# Editing a minibinder against the nucleoside diphosphate kinase regulator from Oxalobacteraceae

Target sequence: MKPEIFVLASDAERLENIADRLPASAVDCKNALLDELARADIVEADQLPARVVTMNSSVRFEVSEPREEFCLTLVYPADLNTAPNQISVLTPMGTALLGMAEGNTIEWPRRDGQAVQVRVLEVLSQWNGQACLRAAQ

Starting binder: SELRKALEELKKLFEEYLSKEEPDEEIEKKIDEVMKKVYEYLKKYPEYENVAAILFIMIREYGKGYLKIEYKYFLNIVKNLLSQ

Predicted structure:
């Protein structure tokens, strides 16, 4: 059972446009992202719950098997640069993190077809585009 | 050093992967093997924790459906490590 997710309306619109323009070779990536958006609560900034992952959030999260902790920034593909702290929303893990609240866990497939548990430990910031909505203490 | 040798090999594998129009599963398997070695070396050093996470998560354990821009990002990370 996947946890409820919240996505800003502006991000959802941009993500749908990106998905629509993906090449045929990326159909799995497209479908995964559109499925997440279809089940999301699409909200405006004043309705977004605290501690929910947004585009541009820095997120501390844990994965199972092996248990590892990571801190990465969820970004649009066009915003990827040379900084070694980014994860694209178009990757399976990036799609899994989108809209998740702190403390929630989702089961997500690995490259080898097995599943892992992804748990959000801390949402360090929330963003609406380039505007910071909230930052962790 | 062992880390530098693994990084050079990984760089070549990424370049070969990017040079082909279609995904090559044999190259992907080789990338997975070398990536595991690189990750094990990098995680010993706190200053490389995030880069190790990107290489491991995005390439081996949890990543799928990469675009060319994302593969270029991976290659640039490896090149930056080699320049040090």
């Amino acid at each position: 059972m996947k946890p409820e997710i919240f996505v800003l309306a502006s991000d959802a619109e941009r993500l749908e446009n990106i998905a629509d323009r993906l090449p045929a070779s990326a159909v799995d990536c497209k479908n995964a992202l559109l499925d997440e958006l279809a089940r999301a609560d699409i909200v405006e900034a004043d309705q977004l719950p605290a501690r929910v992952v947004t585009m541009n959030s820095s997120v501390r999260f844990e994965v199972s098997e092996p248990r590892e902790e990571f801190c990465l920034t969820l970004v649009y593909p066009a915003d990827l640069n040379t900084a070694p702290n980014q994860i694209s929303v178009l990757t399976p893990m990036g799609t899994a993190l989108l809209g998740m609240a702190e403390g929630n866990t989702i089961e997500w497939p690995r490259r080898d077809g097995q599943a892992v548990q992804v748990r959000v430990l801390e949402v360090l910031s929330q963003w609406n585009g380039q505007a910071c909505l909230r930052a962790a203490q | 050093s062992e880390l530098r040798k693994a990084l050079e090999e990984l760089k070549k594998l990424f370049e070969e992967y990017l040079s082909k129009e279609e995904p090559d599963e044999e190259i992907e398997k080789k990338i997975d093997e070398v990536m595991k070695k690189v990750y094990e070396y990098l995680k010993k050093y706190p200053e490389y924790e995030n880069v190790a996470a990107i290489l491991f998560i995005m390439i081996r354990e949890y990543g799928k459906g990469y675009l060319k821009i994302e593969y270029k990002y991976f290659l640039n990370i490896v090149k930056n490590l080699l320049s040090q």

All structures and binding effects here are computed rather than measured, so they may be mistaken.

## Step 1: E61K

Q: What does reversing a charge in the binder's third helix do?

A: Predicted affinity decreases sharply. Glu61 makes a backbone hydrogen bond with the target's Arg111, and with lysine the binder cannot be placed reliably. A positive charge may be unwelcome beside the target's Arg110 and Arg111. The starting design remains the running best.

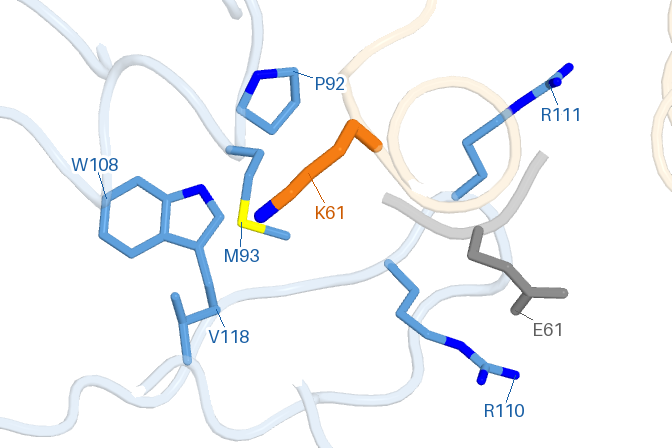
E61K overlaid on the earlier pose, with the old side chain gray, the new one orange, and target residues including Arg110 and Arg111 blue. Only one of the repeated predictions is pictured each time, with dashes for its possible hydrogen bonds; the text counts only contacts that most of the models share.

## Step 2: N50E/I54V

Q: How do an added acid and a smaller hydrophobic residue fare in helix 3?

A: The pair is strongly disfavored by the calculation. Binder Asn50 only grazes the target around Asn85, while Ile54 rests against target Leu72 and Pro84. Valine may underfill that spot, but the variant's pose is uncertain and neither edit can be singled out.

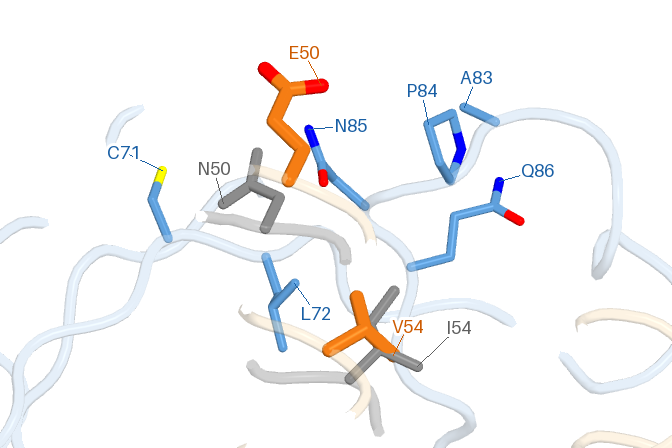
N50E/I54V with target Leu72, Pro84 and Asn85.

## Step 3: N50E/Y62L

Q: What if N50E comes with a leucine in the loop after helix 3?

A: Predicted affinity is much lower. Binder Tyr62 lies against target Met93, Arg110 and Val116, and leucine lacks its broad ring. With no dependable pose and a second edit present, the cause stays open.

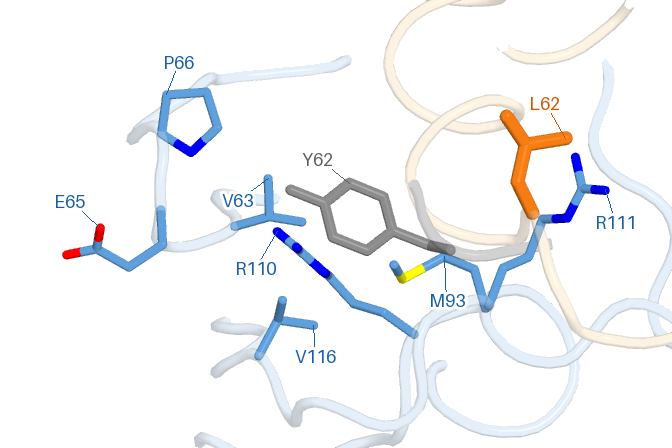
Y62L overlaid on the earlier pose, with target Met93, Arg110 and Val116.

## Step 4: I57R/M58F

Q: How does helix 3 take a neighboring arginine and phenylalanine?

A: The combination is computed to be unfavorable. Binder residue 57 trades target Met93 for Phe70, Leu72 and Ile87, hydrophobic company that probably suits a charge poorly. The binder's new Phe58 only brushes target Arg111, and its Leu67 loses target Leu22 and Pro23.

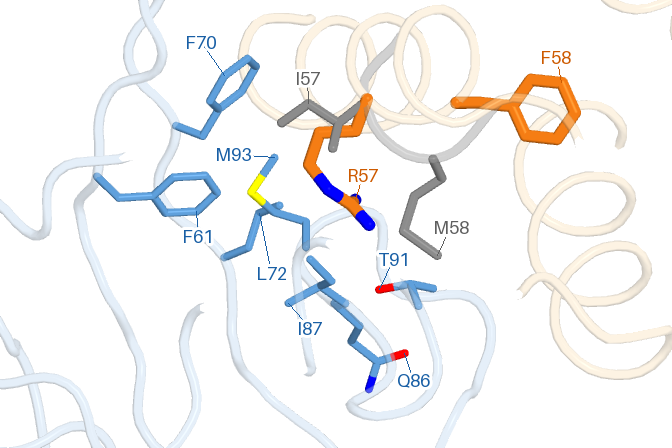
I57R/M58F with target Phe70, Leu72, Ile87 and Met93.

## Step 5: E70D

Q: What happens when an acid in helix 4 is shortened by one carbon?

A: Predicted affinity decreases. Binder Glu70 sits against target Ser88 and hydrogen bonds to it. Aspartate keeps the charge but may lack the reach, though its pose is too uncertain to confirm this.

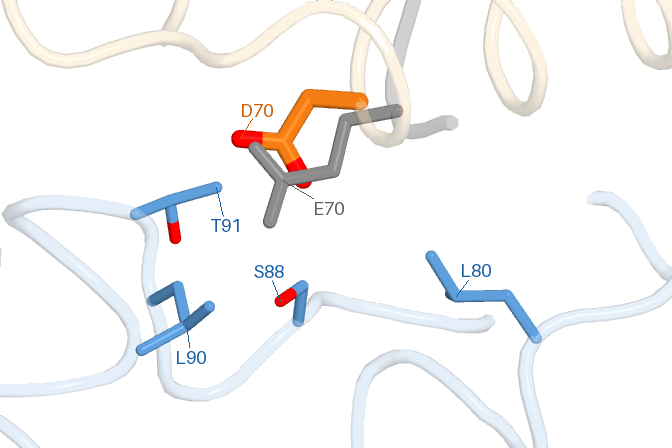
E70D with target Ser88, Leu90 and Thr91.

## Step 6: I54K

Q: How does lysine do at position 54 of helix 3?

A: The edit is disfavored by the calculation, and no reliable pose emerges. Binder Ile54 covers target Leu72 and Pro84, nonpolar side chains that would offer a lysine's charge little compensation for losing water.

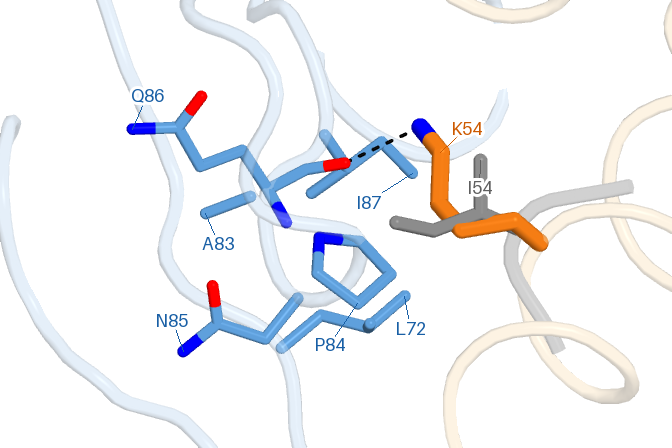
I54K with target Leu72, Pro84 and Ile87.

## Step 7: I57F

Q: What does an aromatic ring do at position 57 of helix 3?

A: Predicted affinity is lower. The binder's Phe57 keeps isoleucine's contact with target Met93 and adds Phe61, Phe70 and Leu72, so the contacts alone don't explain the drop. Like arginine, it may be too large here.

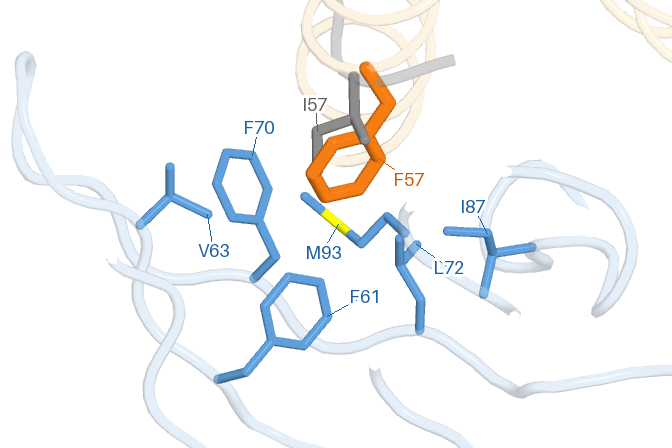
I57F with target Phe61, Phe70, Leu72 and Met93.

## Step 8: Y39N

Q: What follows from swapping a helix 2 tyrosine for a small amide?

A: The swap is computed to be highly unfavorable. Binder Tyr39 hydrogen bonds to target Glu68. Asparagine can also donate a hydrogen bond but is probably too short, and the binder no longer has a well-defined placement.

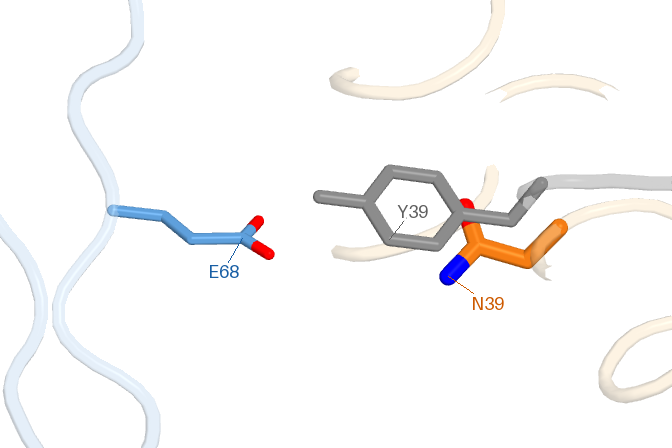
Y39N with target Glu68.

## Step 9: R60Y

Q: How does tyrosine compare with arginine at position 60 of helix 3?

A: Predicted affinity increases, and this becomes the running best. Binder Arg60 hardly meets target Arg111, whereas Tyr60 lies against Arg110 and forms a backbone hydrogen bond with Arg111. Binder Phe56 also gains target Trp108. The edit plausibly replaces charge repulsion with a ring that arginine can rest on.

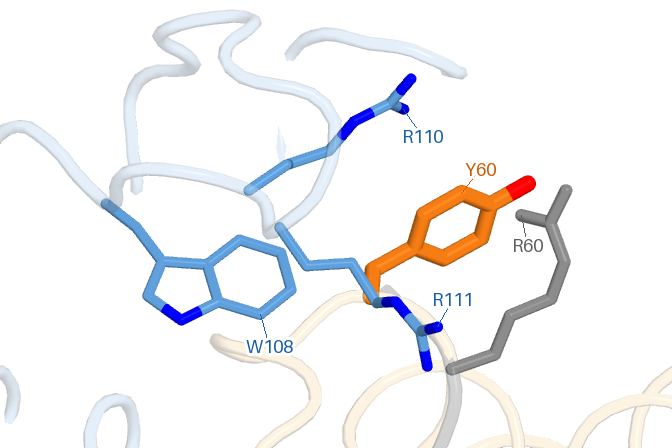
R60Y with target Trp108, Arg110 and Arg111.

## Step 10: I54K/G65K

Q: With Tyr60 in place, what do lysines in helix 3 and the following loop do?

A: Predicted affinity decreases steeply. Binder Lys54 gives up the packing on target Leu72 and only skims Pro84, Gln86 and Ile87, although binder Asn50 picks up Pro84. Binder residue 65 makes no lasting contact either way. The result fits step 6, but replacing the loop's glycine may contribute.

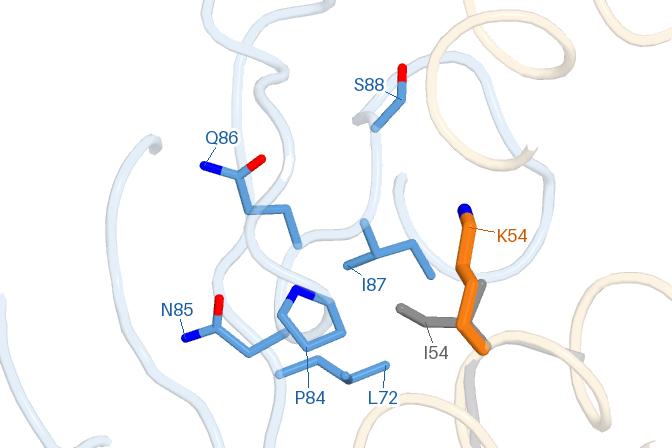
I54K with target Leu72, Pro84, Gln86 and Ile87.

## Step 11: E61W

Q: How does a large indole fare at position 61 of helix 3?

A: It is computed to be unfavorable. In the running best, binder Glu61 touches target Pro92 and Trp108 and hydrogen bonds to the Met93 backbone. Trp61 spreads onto Val63, Arg110 and Val116 and bonds to the Pro109 backbone instead, while both it and binder Phe56 lose Trp108. The wider contact apparently fails to replace what glutamate provides.

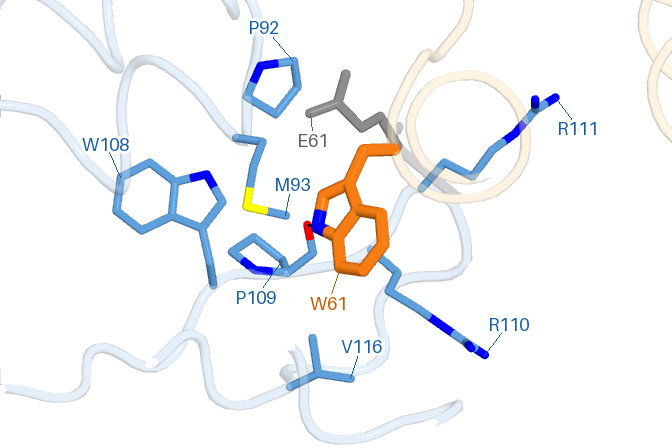
E61W with target Pro92, Met93, Trp108 and Pro109.

## Step 12: I59Y/N80Q

Q: What comes of enlarging a side chain in each of helices 3 and 4?

A: Predicted affinity is lower. Binder residue 59 keeps its backbone hydrogen bond to target Arg111, and residue 80 still only grazes target Thr82. These unchanged contacts offer no explanation.

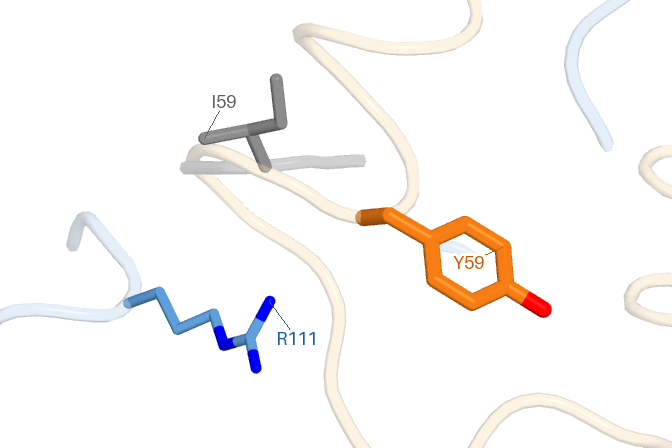
I59Y with target Arg111.

## Step 13: N50S/Y60F

Q: What do a smaller polar residue and a ring without its hydroxyl do in helix 3?

A: The calculation strongly disfavors the pair. Binder Ser50 still meets target Asn85, and Phe60 keeps tyrosine's contacts with target Arg110 and Arg111. Binder Phe56 loses target Trp108, but that cannot be pinned on either edit.

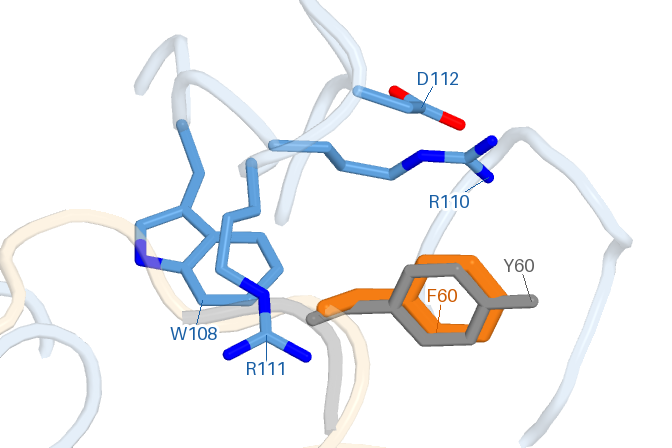
Y60F with target Trp108, Arg110 and Arg111.

## Step 14: I59Y

Q: How does this helix 3 tyrosine do alone?

A: Predicted affinity is far lower. Binder residue 59 loses its backbone bond to target Arg111, binder Phe56 and Glu61 lose target Trp108, and binder Ile57 loses target Met93. The ring may disturb how the helix sits, though it is unclear why the drop is milder alongside N80Q.

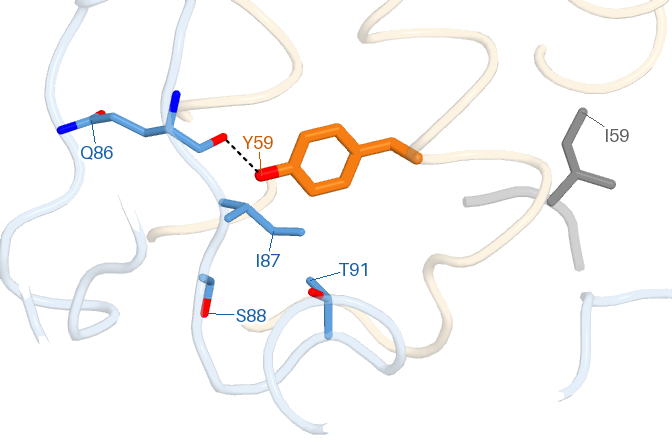
I59Y, with the old binder overlaid on the new pose, beside target Gln86, Ile87, Ser88 and Thr91.

## Step 15: P23E/L55T

Q: What happens when a loop proline and a helix 3 leucine both become polar?

A: Predicted affinity increases greatly, making this the running best. Neither position holds a steady target contact before or after. Elsewhere, binder Glu28 regains its salt bridge to target Arg111, binder Tyr39 regains its hydrogen bond to target Glu68, and binder Lys43 forms a salt bridge with Glu68. Binder Ile59 gives up its bond to Arg111. The effect is presumably indirect, perhaps through the seating of helix 2, and the credit belongs to the pair.

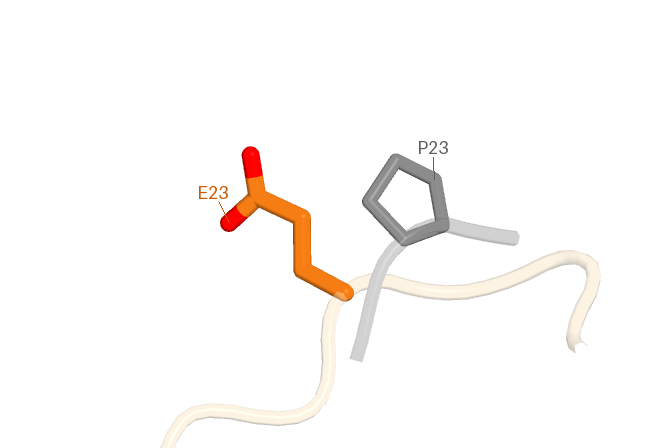
P23E, with the old binder overlaid on the new pose and no target residue near enough to draw.

## Step 16: Y60E/K64Y

Q: Building on R60Y/P23E/L55T, what do an acid in helix 3 and a tyrosine in the next loop do?

A: Together they are computed to be very unfavorable. Binder Glu60 forms a salt bridge with target Arg110 but loses Trp108 and the backbone bond to Arg111. Binder Tyr64 keeps target Arg111 and adds Asp28 and Pro92. The salt bridges from binder Glu28 and Lys43 disappear, so the new contacts seem to cost more than they bring.

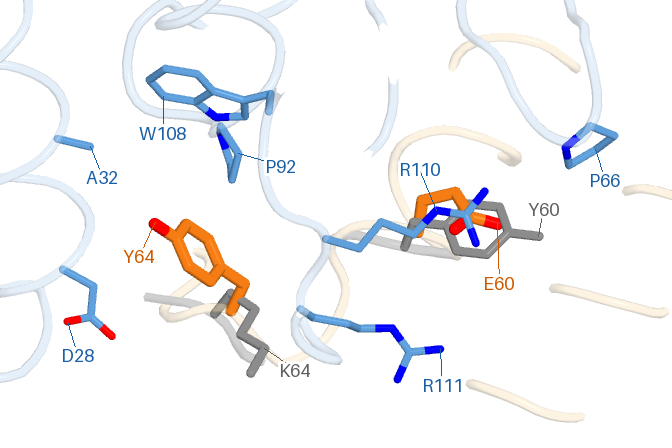
Y60E/K64Y with target Asp28, Pro92, Trp108, Arg110 and Arg111.

## Step 17: N50S

Q: What does serine alone do at position 50 of helix 3?

A: Predicted affinity decreases substantially. Binder Asn50 rests on target Asn85, while Ser50 has no stable partner and the binder shifts. Its Ile54 and Met58 move onto target Phe70, and its Glu28 and Tyr39 lose their polar links. Asparagine may help hold the helix in position.

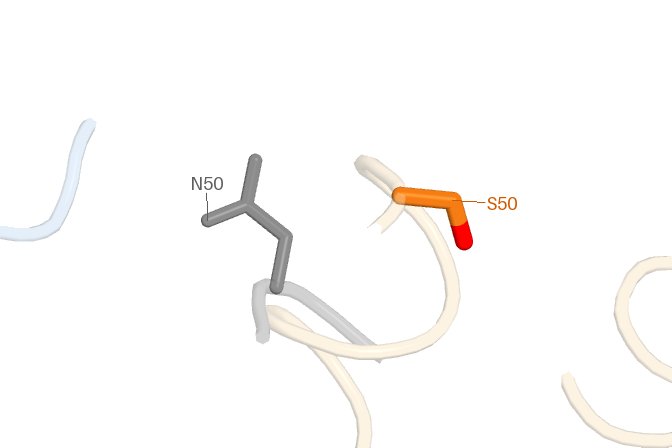
N50S, with the old binder overlaid on the new pose and no target residue close enough to show.

## Step 18: K43Y

Q: How does tyrosine compare with lysine in helix 2?

A: The edit is heavily disfavored by the calculation. Binder Lys43 forms a salt bridge with target Glu68, which neutral tyrosine cannot do. That is a likely cause, although the variant yields no trustworthy pose.

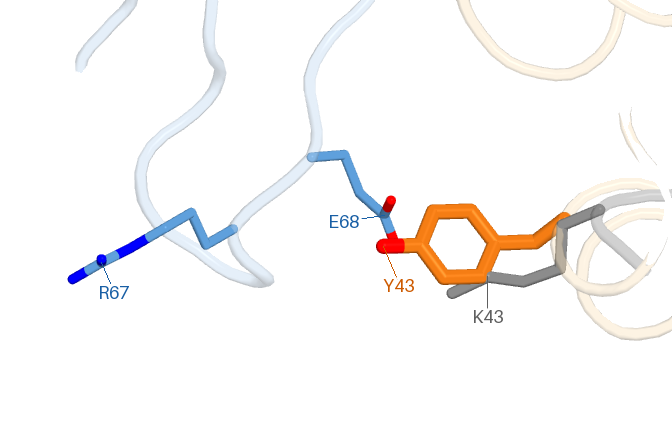
K43Y overlaid on the earlier pose, with target Arg67 and Glu68.

## What this target wants from a binder

The best design carries P23E/L55T/R60Y. Its predicted affinity is far higher than the starting design's, and its interface is modelled with confidence.

Final binder: SELRKALEELKKLFEEYLSKEEEDEEIEKKIDEVMKKVYEYLKKYPEYENVAAITFIMIYEYGKGYLKIEYKYFLNIVKNLLSQ

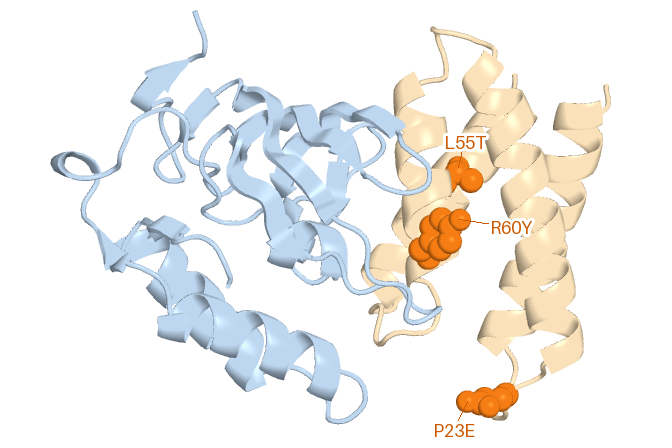
The final complex, with the target pale blue, the binder pale orange and the changed side chains as orange spheres.

The predictions favor a nonpolar center on the binder's helix 3. Val51, Ala53, Ile54, Phe56 and Ile57 cover target Phe70, Leu72, Pro84, Met93 and Trp108. Isoleucine is preferred to the alternatives tried at 54 and 57, and Asn50 is best kept beside target Asn85.

Around target Trp108, Arg110 and Arg111, the calculations favor binder Tyr60 followed by Glu61, with Glu28 and Asp32 supplying acids for Arg111. Target Glu68 is served by a long hydrogen bond donor and a positive charge, binder Tyr39 and Lys43. On helix 4, Glu70 reaches target Ser88, and Tyr73, never edited, bonds to the backbone of the target's loop around Asn85.

The predictions argue against positive charge at binder positions 54, 60 and 61, larger rings at 57, 59 and 61, and shorter side chains at 39, 50 and 70. Extra contacts do not guarantee higher predicted affinity, and the largest computed gain comes from a pair of edits with no steady target contact of their own.